Interviewer: The starting design is a nanobody against a nucleotidyltransferase domain-containing protein from a Gammaproteobacteria bacterium.

The target is: MLGDAAMTKAMLDTMEERTANRETVDAATVRIMDAFVERLGKADLPEVQRVLLYGSRARGNWHEESDVDIAVVFRGEAPRAFPFGLLRRLSRIAHEAMWATGCAIYPSAKPVFEAQIKEPSTAGNAAFFESLATEGIEWTPRNG

The nanobody is: EVQLVESGGGLVQAGGSLRLSCVASGIDISGDGLAWYRQPPGNERDWVATIRDDRTLYADSVKGRFTVSRDNAKNTLYLQMNSLEPEDTATYYCWDFDYDIWGQGTLVTVSS

How does it sit?

Designer: Every structure and binding effect here is computed rather than measured. Numbering runs sequentially along each chain, not by an antibody scheme. The binder's CDR3 loop lies along a target helix bearing Arg88, Arg92 and His95. CDR2 covers target Met98, Trp99 and the following loop, while framework Tyr37 and Trp47 meet target Tyr106.

Interviewer: What does Phe97 to Thr do in CDR3?

Designer: Phe97 rests against target Arg92, His95 and Glu96, with a backbone hydrogen bond to Arg92. The variant ranks higher and becomes the baseline for further edits. Threonine keeps the His95 contact, and binder Thr50 gains one with target Trp99, so the ring seems dispensable.

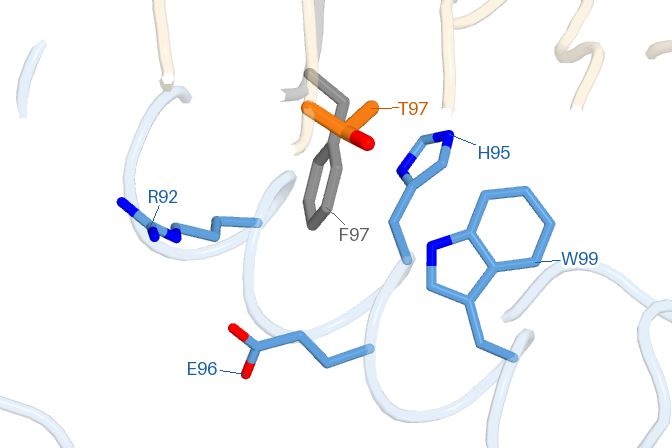
Phe97 to Thr, with the old side chain gray, the new orange, and target Arg92, His95, Glu96 and Trp99 blue. In every panel, a dashed line is a polar contact in that particular model; the discussion ignores those that don't recur across predictions.

Interviewer: And Asp100 to Glu, also in CDR3?

Designer: Asp100 forms salt bridges with target Arg88 and Arg92, plus a backbone hydrogen bond to Arg88. The edit is predicted to be very harmful, leaving no reliable pose. The charge is unchanged, so the extra length may fit this loop poorly.

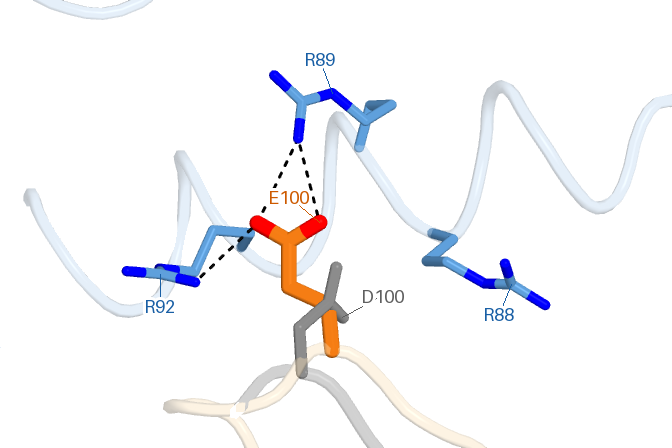
Asp100 to Glu, beside target Arg88, Arg89 and Arg92.

Interviewer: What about Gly33 to Ser in CDR1?

Designer: Gly33 only grazes target Trp99. The variant ranks lower, although serine packs against that tryptophan and hydrogen-bonds to it. The contacts don't explain the loss; glycine's small size or flexibility may matter.

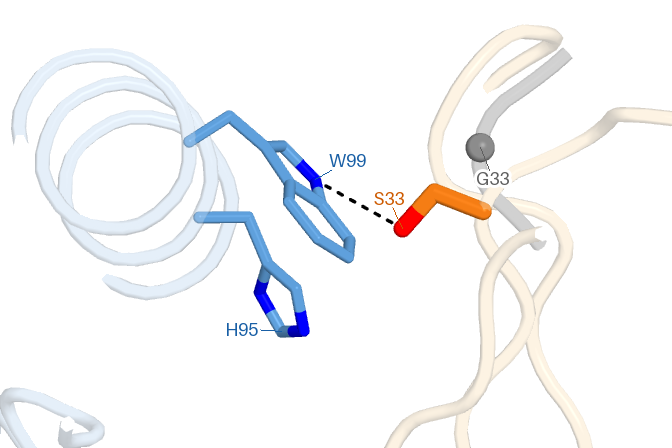
Gly33 to Ser, near target His95 and Trp99.

Interviewer: Ala35 to Thr together with Arg52 to Lys?

Designer: Ala35, in CDR1, brushes target His95, and Arg52, in CDR2, lies against target Trp99. The pair ranks far lower, with no dependable placement. Threonine might crowd the interface, or lysine might miss arginine's flat contact with the ring, but their effects can't be separated.

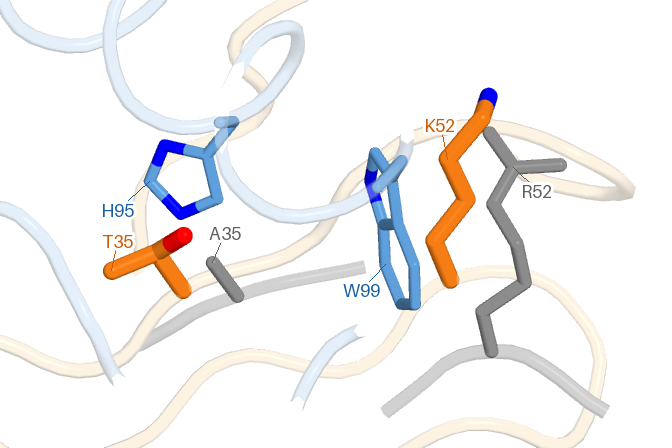
Ala35 to Thr and Arg52 to Lys, with target His95 and Trp99.

Interviewer: How does Gly33 to Lys fare?

Designer: This again replaces the glycine at the edge of target Trp99, and is predicted to be strongly harmful. No convincing complex emerges. Taken with serine, it suggests little tolerance for a side chain here.

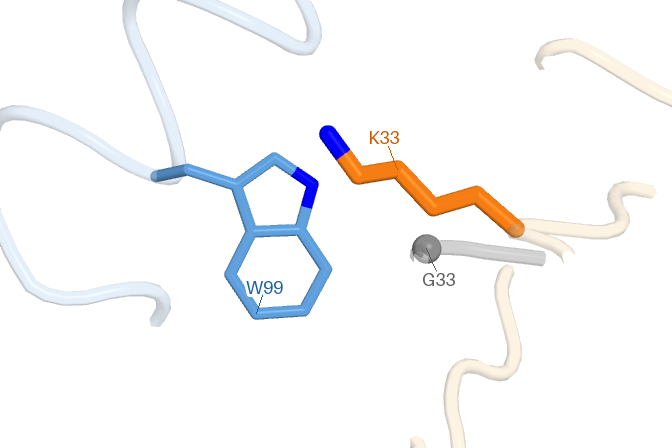
Gly33 to Lys, beside target Trp99.

Interviewer: Trp95 to Tyr with Asp100 to Pro?

Designer: Binder Trp95, in CDR3, lies across target Ser91, Arg92 and His95, while Asp100 pairs with the helix's arginines. The variant ranks far lower. The binder sits differently, with tyrosine on target Tyr106 and proline on target Leu87. Losing the broad ring, the charge or both could be responsible.

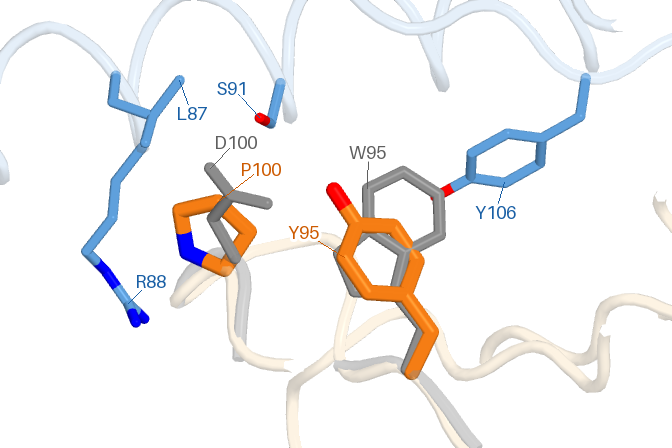
Trp95 to Tyr and Asp100 to Pro, with the old binder laid onto the new pose by target Leu87, Arg88, Ser91 and Tyr106.

Interviewer: What happens with Leu57 to Ala in CDR2?

Designer: Leu57 nestles among target Met98, Cys103, Ala104, Ile105 and Tyr106. Shortening it is predicted to be very harmful. Alanine retains only a faint touch on Met98, probably leaving this hydrophobic patch unfilled.

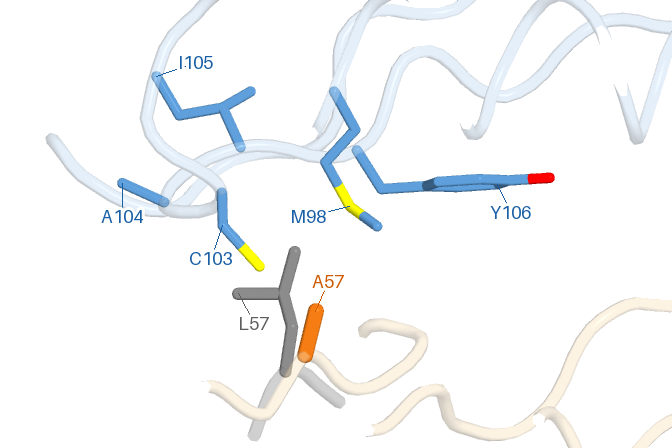
Leu57 to Ala, among target Met98, Cys103, Ala104, Ile105 and Tyr106.

Interviewer: And Asp100 to Tyr?

Designer: The aspartate pairs with target Arg88 and Arg92. This variant ranks far lower, and its pose is uncertain. A bulky, neutral ring presumably cannot replace an acid between positive charges.

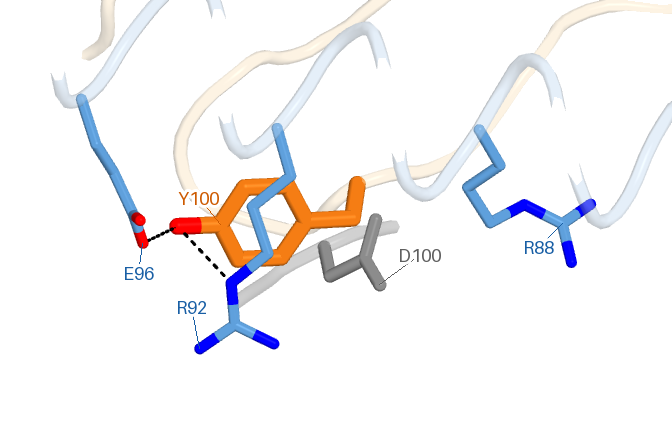
Asp100 to Tyr, near target Arg88, Arg92 and Glu96.

Interviewer: What about Asp98 to Pro with Asp100 to Glu?

Designer: Binder Asp98 hardly reaches target Arg92, while Asp100 holds Arg88 and Arg92. The pair ranks far higher and becomes the baseline. Proline makes little contact, but Glu100 forms salt bridges with target Arg89 and Arg92. Binder Tyr37 moves a hydrogen bond from target Ser91 to His95, binder Asp60 gains one to target His63, and binder Thr50 loses its bond to His95. Since glutamate alone ranks far lower, proline may shape CDR3 so that the longer acid fits.

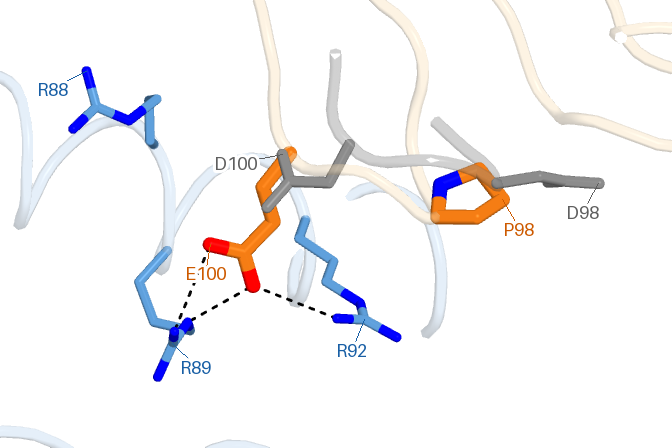
Asp98 to Pro and Asp100 to Glu, with target Arg88, Arg89 and Arg92.

Interviewer: How does binder Trp95 to His compare?

Designer: The tryptophan now spans target Arg88, Ser91, Arg92 and His95. The edit is predicted to be severely harmful, with no trustworthy pose. The smaller, more polar ring probably covers too little of the helix.

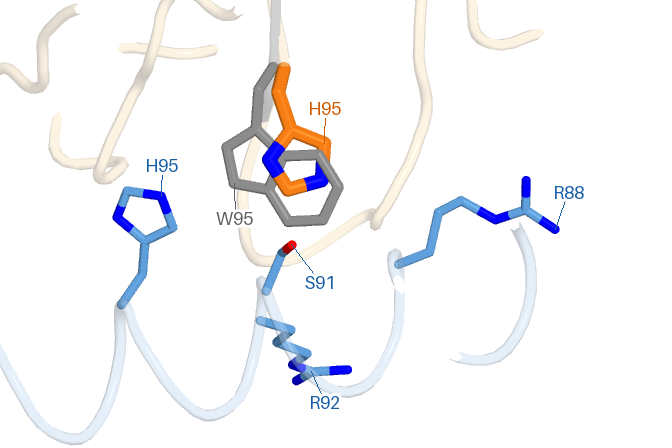
Trp95 to His, laid onto the earlier design's pose by target Arg88, Ser91, Arg92 and His95.

Interviewer: And Glu100 to Asp, keeping Pro98?

Designer: Glu100 bridges target Arg89 and Arg92. The reversal ranks far lower. Aspartate pairs with target Arg88 instead, and the binder's new hydrogen bonds to target His95 and His63 disappear. Proline alone therefore doesn't account for the earlier gain; it and glutamate appear to work together.

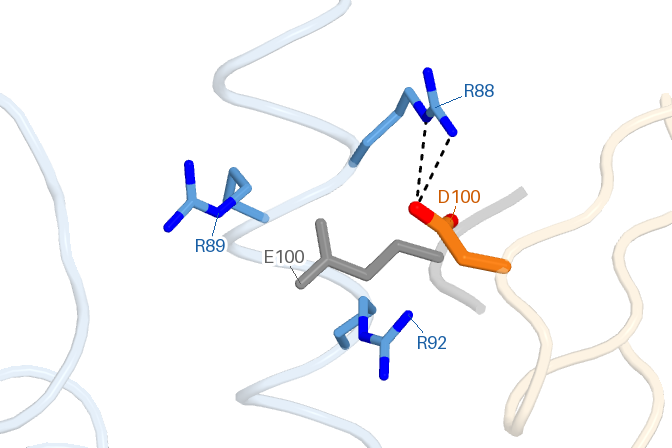
Glu100 to Asp, beside target Arg88, Arg89 and Arg92.

Interviewer: In CDR2, Ile51 to Trp with Arg55 to Pro?

Designer: Ile51 skims target Trp99, and Arg55 leans on target Cys103. Together the edits are predicted to be very harmful, and the binder has no clear placement. Either added bulk or proline's backbone constraint could distort the loop.

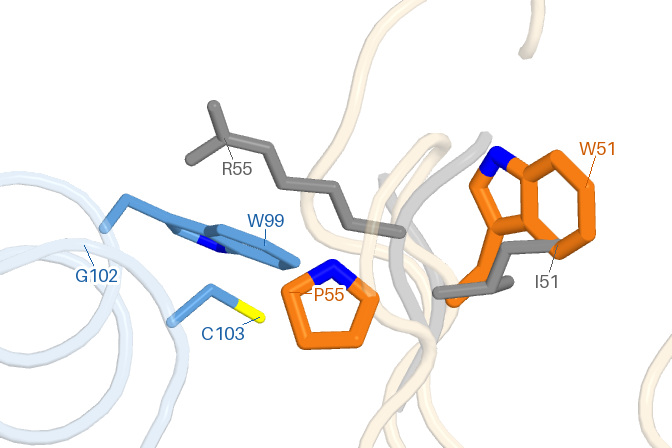
Ile51 to Trp and Arg55 to Pro, laid onto the earlier design's pose by target Trp99, Gly102 and Cys103.

Interviewer: What does Trp95 to Ala do?

Designer: It removes the ring covering target Arg88, Ser91, Arg92 and His95. The variant ranks far lower and lacks a credible pose. As with histidine, the likely cause is lost packing surface.

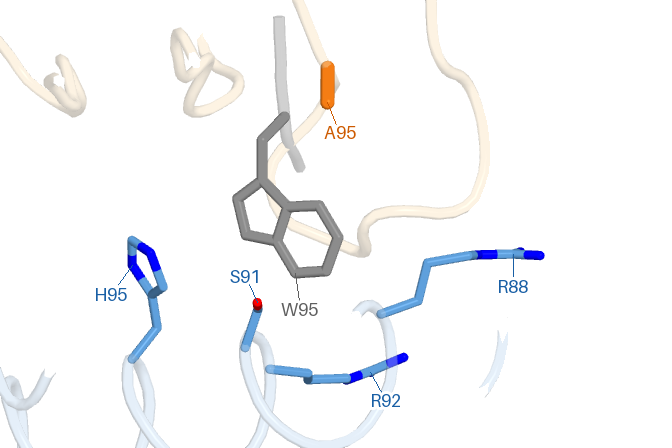
Trp95 to Ala, with target Arg88, Ser91, Arg92 and His95.

Interviewer: And Ile51 to Trp by itself?

Designer: Ile51 has only marginal contact with target Trp99. The edit is predicted to be strongly harmful even without the proline, leaving the pose unresolved. Tryptophan may disturb the nanobody's own packing beneath CDR2.

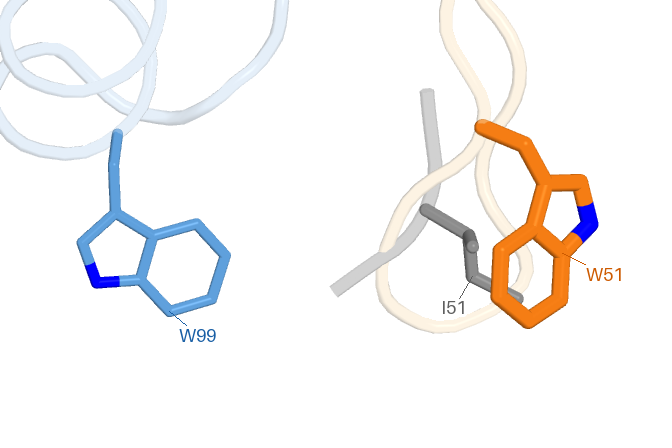
Ile51 to Trp, near target Trp99.

Interviewer: Thr97 to Ile?

Designer: Thr97 sits against target Arg92 and His95. Isoleucine ranks far lower, with no reliable complex. Size alone can't explain that, because the larger phenylalanine holds a pose in the starting design. A branched, wholly nonpolar side chain may suit this polar spot poorly.

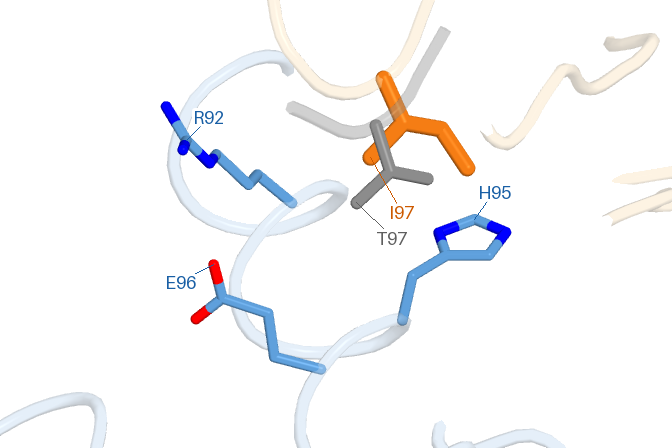
Thr97 to Ile, beside target Arg92, His95 and Glu96.

Interviewer: Thr50 to Arg with Ile51 to Phe?

Designer: In CDR2, Thr50 tucks against target His95, Met98 and Trp99, while Ile51 just reaches Trp99. The pair is predicted to be very harmful, and no clear pose results. Both edits add bulk, so crowding is plausible, though neither can be singled out.

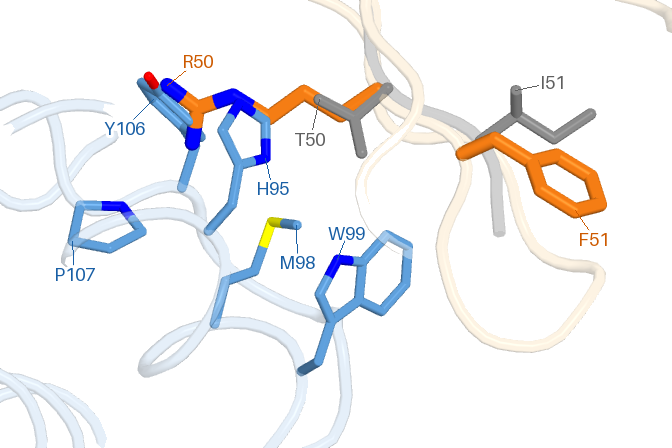
Thr50 to Arg and Ile51 to Phe, laid onto the earlier design's pose by target His95, Met98, Trp99 and Tyr106.

Interviewer: And Thr50 to Ser?

Designer: That trims a methyl group from the residue touching target His95, Met98 and Trp99. The variant ranks higher and is kept. Serine hydrogen-bonds to His95 and still meets Trp99. Binder Tyr37 now packs against that histidine instead of hydrogen-bonding to it, and binder Trp95 loses contact with it. The smaller residue may position its hydroxyl more easily.

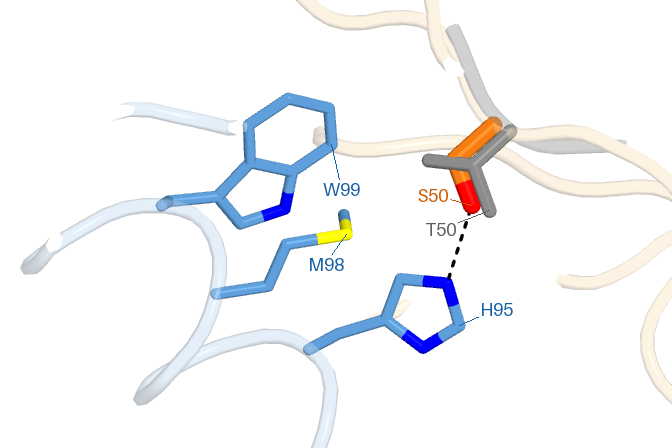
Thr50 to Ser, with target His95, Met98 and Trp99.

Interviewer: Which design ranks highest overall?

Designer: The one carrying Thr50 to Ser, Phe97 to Thr, Asp98 to Pro and Asp100 to Glu. It ranks far higher than the start, with a confidently predicted interface.

Its sequence is: EVQLVESGGGLVQAGGSLRLSCVASGIDISGDGLAWYRQPPGNERDWVASIRDDRTLYADSVKGRFTVSRDNAKNTLYLQMNSLEPEDTATYYCWDTPYEIWGQGTLVTVSS

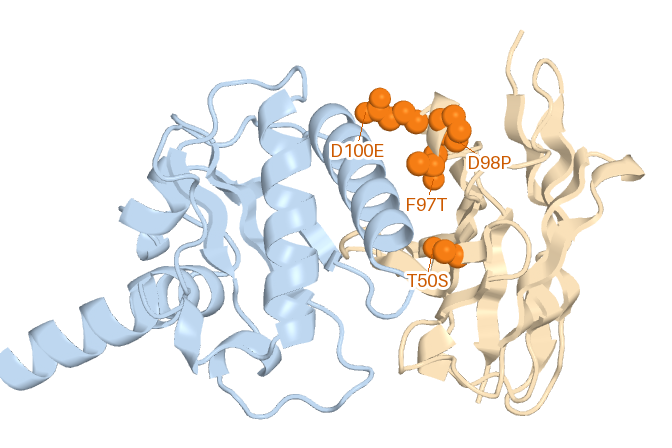
The final complex, with the target pale blue, the binder pale orange and the changed side chains as orange spheres.

Interviewer: What does this target want from a binder?

Designer: The predictions favor a broad tryptophan at binder position 95 against the helix, and leucine at 57 filling the hydrophobic patch. They favor glutamate at 100 for target Arg89 and Arg92, provided proline accompanies it at binder position 98. Near target His95 they prefer small hydroxyl-bearing residues, binder Ser50 and Thr97. Framework Tyr37 and Trp47 keep their contacts with target Tyr106, though no variant tests them.

In the binder, the predictions argue against shrinking Trp95 or Leu57, enlarging Gly33 or Ile51, placing isoleucine at 97, or giving up the acid at 100.